# Fitting a minibinder to a Desulfurobacterium GGDEF protein

The target is a GGDEF domain-containing protein from Desulfurobacterium, or possibly one domain of it. Its site spans several helices and neighboring loops, mixing hydrophobic and charged side chains.

Target sequence: MIEAEALKQYIGEARKLFKDGIEKLEEFEEAVLILAKTLESYQDLIDISTIVPKEKFIKYRLSRLIKRMSFERNKTVLGIRIKFHLGNYQELRDIIINYIDSHIRPTDTLFLFDDFSLGIIYILDKNVESKVKVLTRIEEILSNFEIQLDYKVKSSIRWDLTTTELDLSDSVEQFLTRLKQGEE

Starting binder, 70 residues with two main helices: MPRRRLSPEERERIERSLRILQEFLALLEEEEAEDEENGGDGNEERRPLRRRLMNKIIRLIDFTYYIFFN

In silico complex, binder last:
């Protein structure tokens, strides 16, 4: 299946990381392929080629996160939407997603909004960093990707970032709708 | 083939696969913590690859639990 072929790159990356000391890489490869095949029938929840959640799954995760955040006074949930403005985004989509995945924390949740938009759910500790600092880092990641892309293909990517902060009175739908419709 | 009704064989295969992924994730998390403690002085291409792999493993585990064990 074509989705299984996309996962071979990811398994190859694991081999690159562990080639000098890891003895069970064949078991790892088999486990990844078994799970990926099992998940093929749930493509409304996950993009198999990038293993990134779709909005439908994020609604489930976010409802649980909202409940936990009611007990965390110094933390909030920051939603970030990245809207791309180019006709060849779908040709570059997997590359962009994998680049972002290489530069965000494991606690950050990257997901797909729609054909031209990505989202990030970021748990912000107000005692550690500001919203402005987080947005600046996301801009830096995207700018660095654009520089690398322009070198290779002589084109540029344009994007808009929008953001919203979770209000404890929000429903999941209200939060996501506000993020989708947050025009500058 | 309906995936919501797992045969005992399918369930065992999925559970074994999850354990293997969790073991690999633990190794990656240990390496990530060591790099952060040492100021991130390592192979400049190794850390982004590790982070990308960690993120994908976490999501595979999350999706599998959500779909079959929630």
């Amino acid at each position: 299946m074509i989705e299984a072929e996309a996962l071979k790159q990811y398994i190859g990356e694991a081999r690159k990381l562990f080639k000098d000391g890891i003895e069970k890489l064949e078991e790892f490869e088999e486990a990844v392929l078994i799970l990926a095949k099992t998940l093929e029938s749930y493509q409304d929840l996950i993009d198999i080629s990038t293993i990134v959640p779709k909005e439908k799954f994020i609604k489930y995760r976010l409802s649980r996160l909202i409940k936990r955040m009611s007990f965390e006074r110094n933390k909030t949930v920051l939603g970030i939407r990245i809207k791309f403005h180019l006709g060849n985004y779908q040709e570059l989509r997997d590359i962009i997603i994998n680049y972002i995945d290489s530069h965000i924390r494991p606690t950050d949740t990257l997901f797909l909004f729609d054909d031209f938009s990505l989202g990030i759910i970021y748990i912000l500790d107000k005692n550690v960093e500001s919203k402005v600092k987080v947005l600046t880092r996301i801009e830096e990641i995207l700018s660095n990707f654009e520089i690398q892309l322009d070198y290779k293909v002589k084109s540029s990517i344009r994007w808009d970032l929008t953001t919203t902060e979770l209000d404890l009175s929000d429903s999941v739908e209200q939060f996501l709708t506000r993020l989708k419709q947050g025009e500058e | 083939m309906p995936r919501r009704r797992l045969s005992p064989e399918e369930r065992e295969r999925i559970e074994r696969s999850l354990r293997i992924l969790q073991e690999f994730l633990a190794l990656l998390e240990e390496e990530e913590a060591e790099d952060e403690e040492n100021g991130g002085d390592g192979n400049e291409e190794r850390r982004p690859l590790r982070r990308r792999l960690m993120n994908k493993i976490i999501r595979l585990i999350d999706f599998t639990y959500y779909i079959f064990f929630n």

Every structure and binding outcome here is computed, and none is measured. Each candidate makes replacements in the running best binder and is compared with it.

## 1. L49I

The binder's Leu49, in helix 2, has no steady target contact. Is it true that L49I leaves binding unaffected? Yes, predicted binding is essentially unchanged. Ile49 reaches the target's Glu13 and Leu17, but contacts lost elsewhere may offset that.

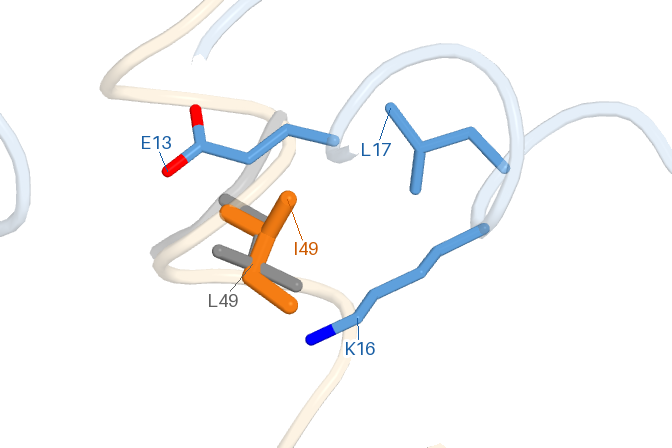
L49I beside the target's Glu13, Lys16 and Leu17, with the old side chain gray, the new one orange and target residues blue. Throughout, dashed lines are the polar contacts of just the one model drawn; the description keeps to bonds found in a majority of the models.

## 2. R51T+L60W

In helix 2, Arg51 grazes the target around Ser102, while Leu60 rests against its Val32 and Ile51. Does this pair weaken the hold? No, the modelled hold is about the same. Thr51 meets the target's Ser102, and Trp60 spreads to its Leu7, Tyr10, Leu35, Ala36 and Leu39. There seems to be room for a large ring, without a net reward.

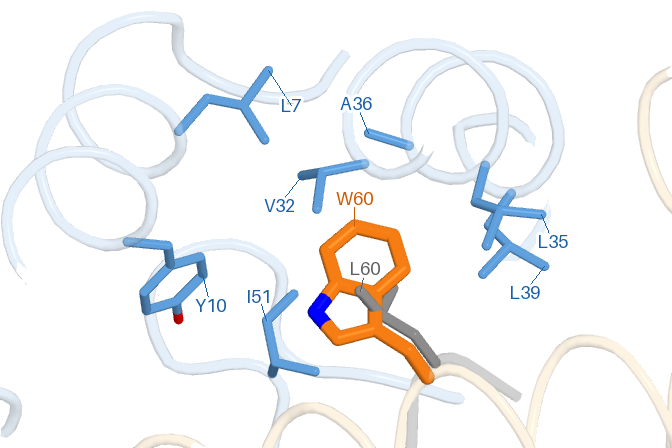
L60W among the target's Tyr10, Val32, Leu35, Leu39 and Ile51.

## 3. Y66W

Late in helix 2, Tyr66 lies against the target's Leu45, Phe57 and Tyr60. How does Y66W change binding? It leaves predicted binding as is. Trp66 loses Leu45 but keeps both aromatic partners, which may be enough.

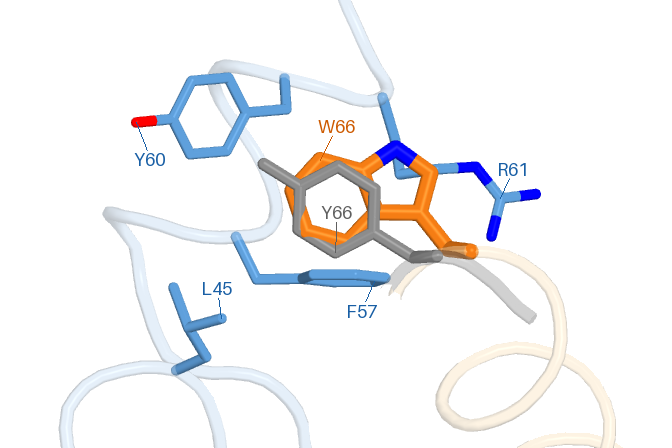
Y66W with the target's Leu45, Phe57 and Tyr60.

## 4. R50E+R52E+M54I

In helix 2, Arg50 has no steady partner and Met54 touches the target's Pro106. Arg52 contacts its Asn98 and Asp101 and hydrogen-bonds to Ser102. Would these replacements leave binding unaffected? No, predicted binding drops, and no reliable complex emerges. Repulsion between Glu52 and the target's Asp101 is one possible cause.

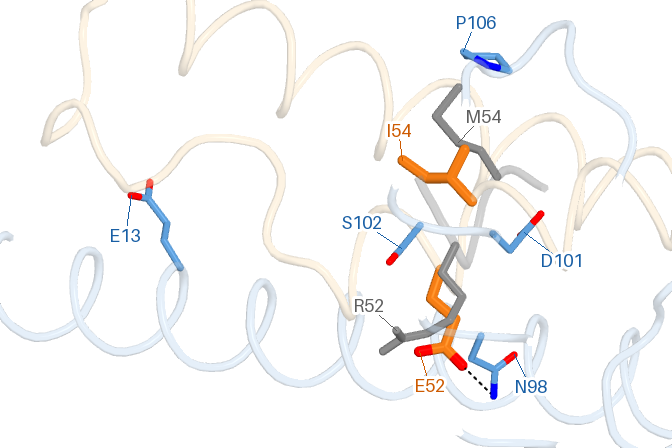
R52E and M54I near the target's Asp101, Ser102 and Pro106.

## 5. K56E+F63L

The binder's Lys56 forms a salt bridge with the target's Asp101 and hydrogen-bonds to Asn98 and the Thr50 backbone. Further along helix 2, Phe63 nestles against the target's Leu39, Ile46, Pro53 and Phe57. Does this pair loosen the grip? Yes, the predicted grip is far weaker, with no dependable placement. Reversing Lys56's charge is the likelier culprit, though neither replacement is tried alone.

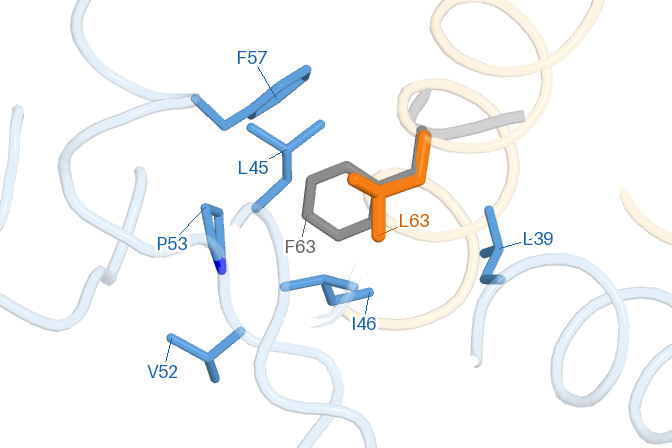
F63L, overlaid on the earlier pose, with the target's Leu39, Ile46, Pro53 and Phe57.

## 6. R3W+I14L

Arg3, in the binder's opening loop, touches the target's Tyr42, and Ile14 in helix 1 brushes its Leu35 and Thr38. What do these replacements do to binding? They erode predicted binding and leave the pose uncertain. Such modest contacts do not explain the loss.

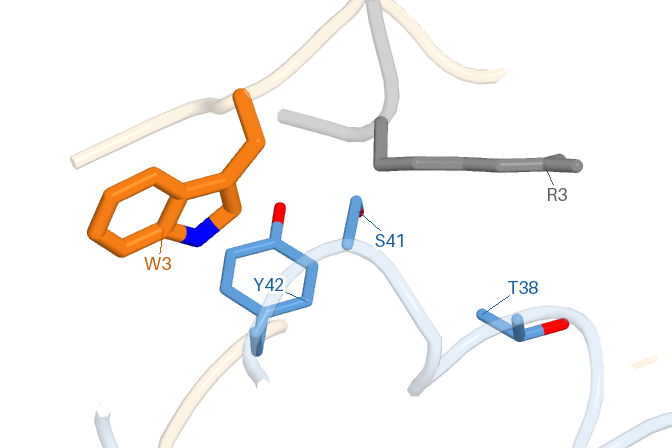
R3W, overlaid on the earlier pose, near the target's Thr38, Ser41 and Tyr42.

## 7. R59H+L60K

In helix 2, Arg59 pairs with the target's Asp101, hydrogen-bonds to its Ile51 backbone and touches Val52 and Pro53. Leu60 meets the target's Val32 and Ile51. Is binding unaffected by this pair? No, predicted binding falls sharply, without a trustworthy pose. Burying lysine's charge among hydrophobic side chains is probably costly.

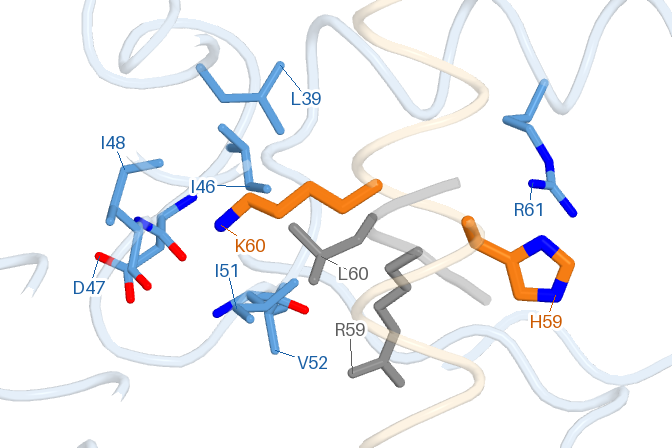
R59H and L60K, overlaid on the earlier pose, near the target's Leu39, Ile46 and Ile51.

## 8. I20N+R52H+L60F

Ile20, in helix 1, contacts the target's Glu27 and Ala31. Arg52 faces the target's Asn98, Asp101 and Ser102, and Leu60 its Val32 and Ile51. Do these replacements reduce the hold? Yes, the modelled hold is greatly reduced, and the binder finds no convincing position. Since tryptophan fits at 60, bulk there seems a less likely cause than losing Ile20's hydrophobic packing.

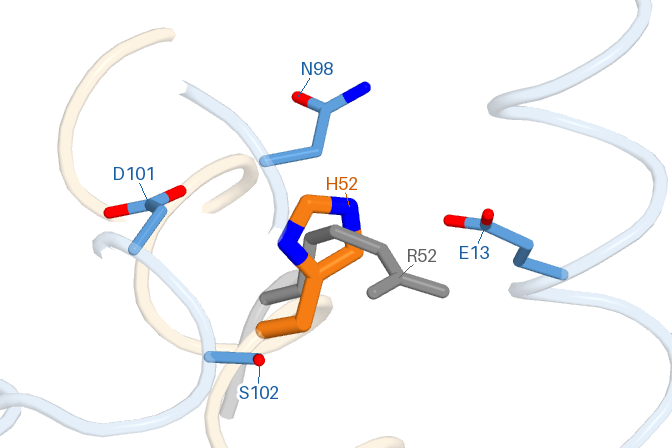
R52H with the target's Glu13, Asn98, Asp101 and Ser102.

## 9. R46D+R50M+Y66S

In helix 2, Arg46 and Arg50 lack steady partners, while Tyr66 covers the target's Leu45, Phe57 and Tyr60. How does binding respond to this trio? Predicted binding stays level. Asp46 and Met50 both reach the target's Leu17, and Ser66 keeps only Phe57. Either the ring at 66 is dispensable or the new contacts compensate.

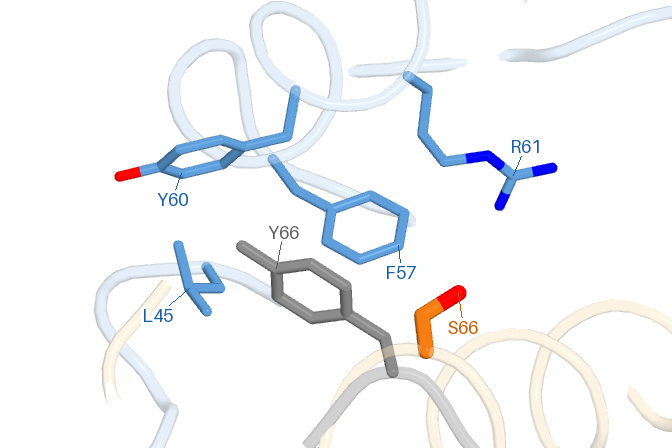
Y66S with the target's Leu45, Phe57 and Tyr60.

## 10. P48N+R52M

Pro48, in helix 2, touches the target's Ser102, and Arg52 hydrogen-bonds to that serine while contacting Asn98 and Asp101. Is it true that this pair leaves binding unaffected? No, predicted binding rises, and this candidate becomes the running best. Met52 keeps all three partners without the hydrogen bond, and Asn48 grazes the target's Ser102 and His103. A long uncharged chain may suffice at 52, and removing proline may steady the helix.

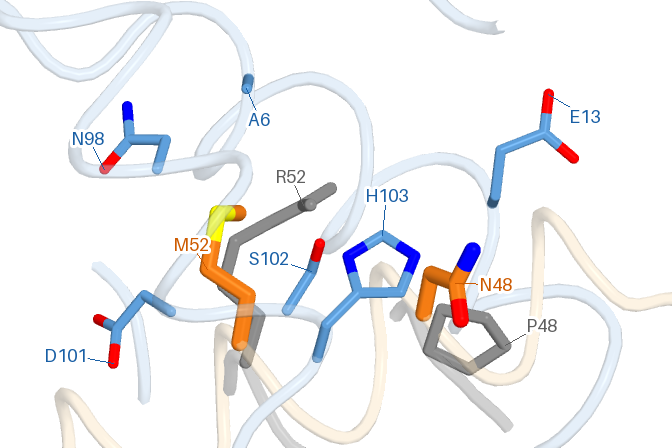
R52M and P48N near the target's Asn98, Asp101, Ser102 and His103.

## 11. R13Y+I14V+M52E

In helix 1, Arg13 touches the target's Ile34, and Ile14 skims its Leu35 and Thr38. Met52 lies against the target's Asn98, Asp101 and Ser102. Does this trio weaken the hold? Yes, the predicted hold is much weaker, with no reliable arrangement. Glu52 again accompanies a loss, consistent with repulsion from the target's Asp101, although it is never isolated.

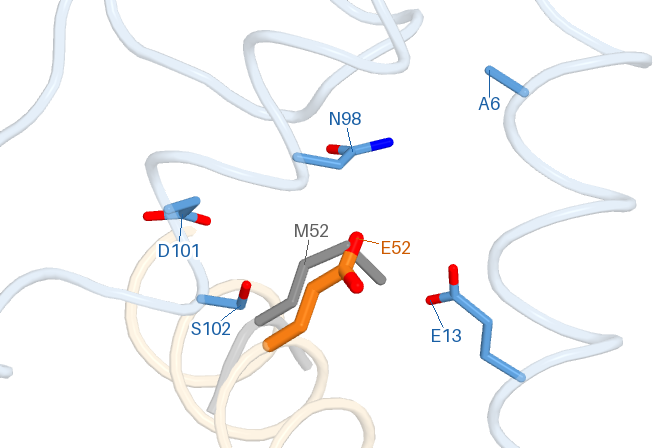
M52E beside the target's Glu13, Asn98, Asp101 and Ser102.

## 12. L53V

In the running best, Leu53 of helix 2 makes only glancing contact with the target's Tyr10 and Phe28. How does L53V change binding? It greatly boosts predicted binding and is carried forward. Val53 fits against the target's Ala14 and Leu17 and gains a backbone hydrogen bond with Tyr10. The shorter side chain probably lets helix 2 settle closer.

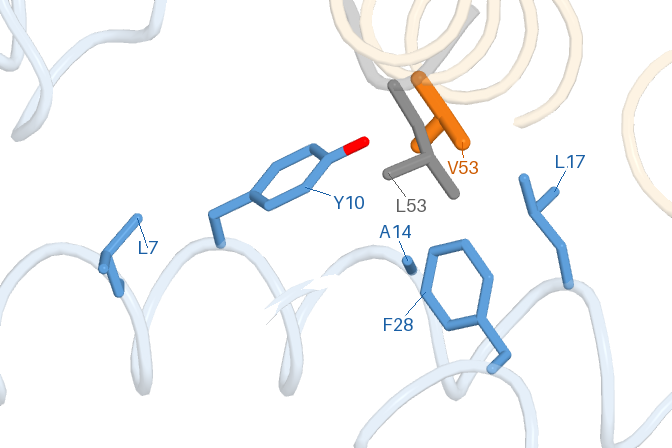
L53V among the target's Tyr10, Ala14, Leu17 and Phe28.

## 13. L49W+Y66L

The binder's Leu49 now contacts the target's Glu13, Lys16 and Leu17, while Tyr66 touches its Phe57 and Tyr60. Would this pair leave binding unaffected? No, predicted binding drops steeply. Trp49 has no steady contact, Leu66 keeps only Phe57, and the binder's Arg46 loses the target's Leu17. Serine was tolerated at 66 earlier, so suspicion falls on the bulky Trp49.

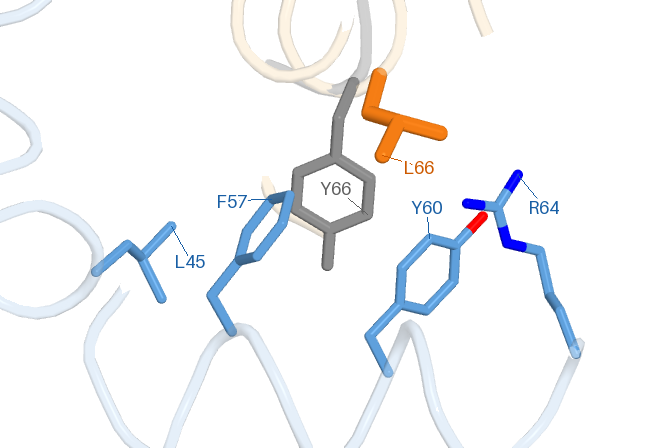
Y66L with the target's Leu45, Phe57 and Tyr60.

## 14. F24L+L49K+L60R

Phe24, in helix 1, meets the target's Phe18 and Phe28. Leu49 touches the target's Glu13, Lys16 and Leu17, and Leu60 its Val32, Leu35 and Ile51. Do these replacements loosen the grip? Yes, the modelled grip is far weaker, and no credible pose remains. Losing an aromatic ring and putting charges at two packing positions could each contribute.

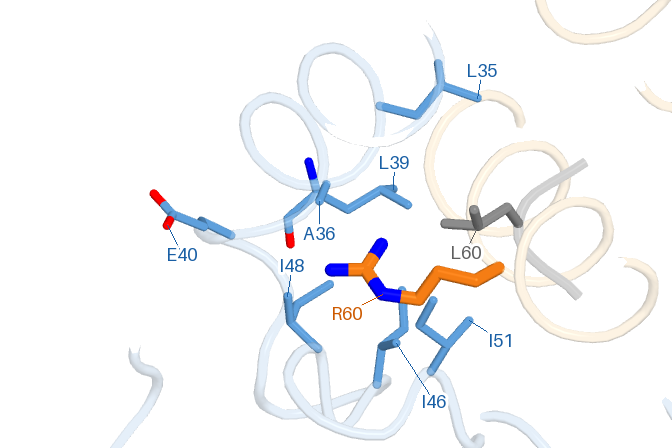
L60R, overlaid on the earlier pose, among the target's Leu35, Leu39 and Ile51.

## 15. S17A+R59N+F63V

Ser17, in helix 1, touches the target's Ala31 and Leu35. Arg59 bonds to the target's Asp101 and Ile51 backbone, and Phe63 contacts its Leu39, Ile46, Ile51, Pro53 and Phe57. What does this trio do to binding? It boosts predicted binding, giving a new running best.

Ala17 adds the target's Ile34, plausibly suiting that hydrophobic surface. Asn59 gives up the salt bridge but keeps the backbone hydrogen bond and touches Pro53. Val63 retains Leu39, Ile46 and Phe57. Smaller side chains may fit more snugly, but the credit belongs to the group.

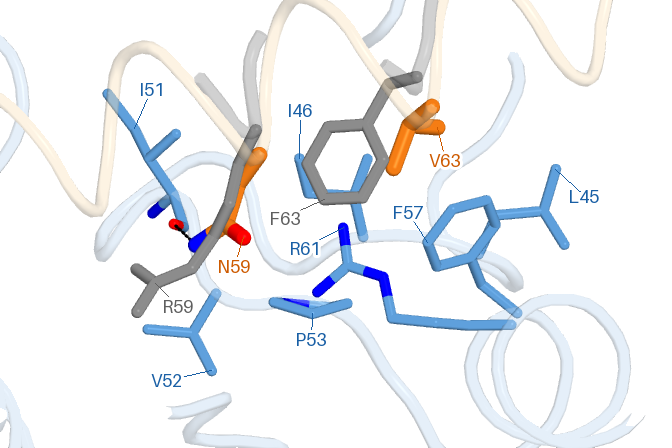
R59N and F63V near the target's Ile46, Ile51, Pro53 and Phe57.

## 16. D62E

Asp62, in helix 2, touches the target's Phe57 and forms a salt bridge with its Arg61. Is binding unaffected by D62E? Yes, predicted binding barely moves. Glu62 loses Phe57 but keeps the salt bridge, suggesting that charge matters more than length.

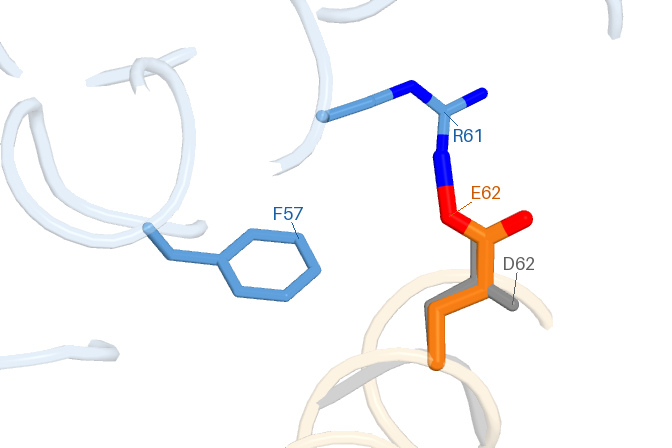
D62E with the target's Phe57 and Arg61.

## 17. L27D

Leu27, in helix 1, has no steady target contact. Does L27D reduce the hold? No, the predicted hold is about the same. Asp27 also lacks a partner, which probably explains why its charge is tolerated.

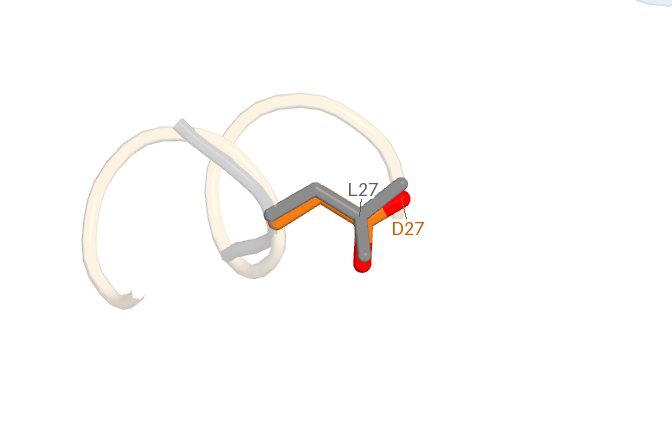
L27D, with no target residue close enough to be drawn.

## What this target wants

The best design is candidate 15, carrying S17A+P48N+R52M+L53V+R59N+F63V. It is predicted to bind far better than the start, with a confidently modelled interface.

Final sequence: MPRRRLSPEERERIERALRILQEFLALLEEEEAEDEENGGDGNEERRNLRRMVMNKIINLIDVTYYIFFN

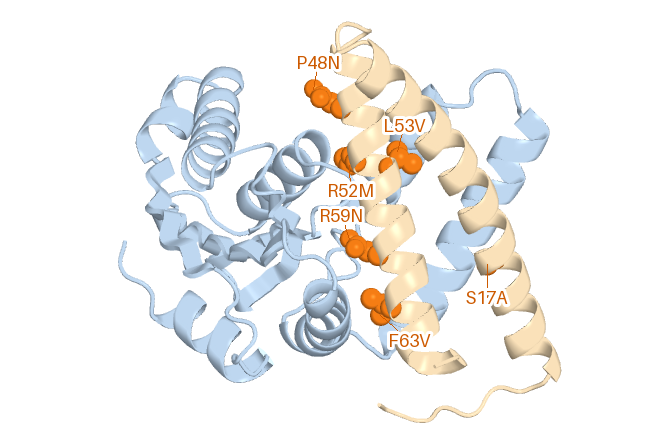
The final complex, with the target pale blue, the binder pale orange and side chains that differ from the start as orange spheres.

The predictions favor a compact, largely hydrophobic face on helix 2. The clearest evidence supports Val53, against the target's Tyr10, Ala14 and Leu17. The binder's Leu49, Met52, Leu60 and Val63 extend that packing, while Ala17, Ile20 and Phe24 supply it from helix 1.

Polar groups are favored where they have partners: Lys56 with the target's Asp101 and Asn98, Asn59 with its Ile51 backbone, and an acid at 62 with its Arg61. Binder positions 27 and 66 appear more forgiving.

The predictions argue against acids at binder positions 52 and 56, positive charge at 60, and tryptophan or lysine at 49, though each warning comes from combined replacements. Overall, they favor close fit over added bulk.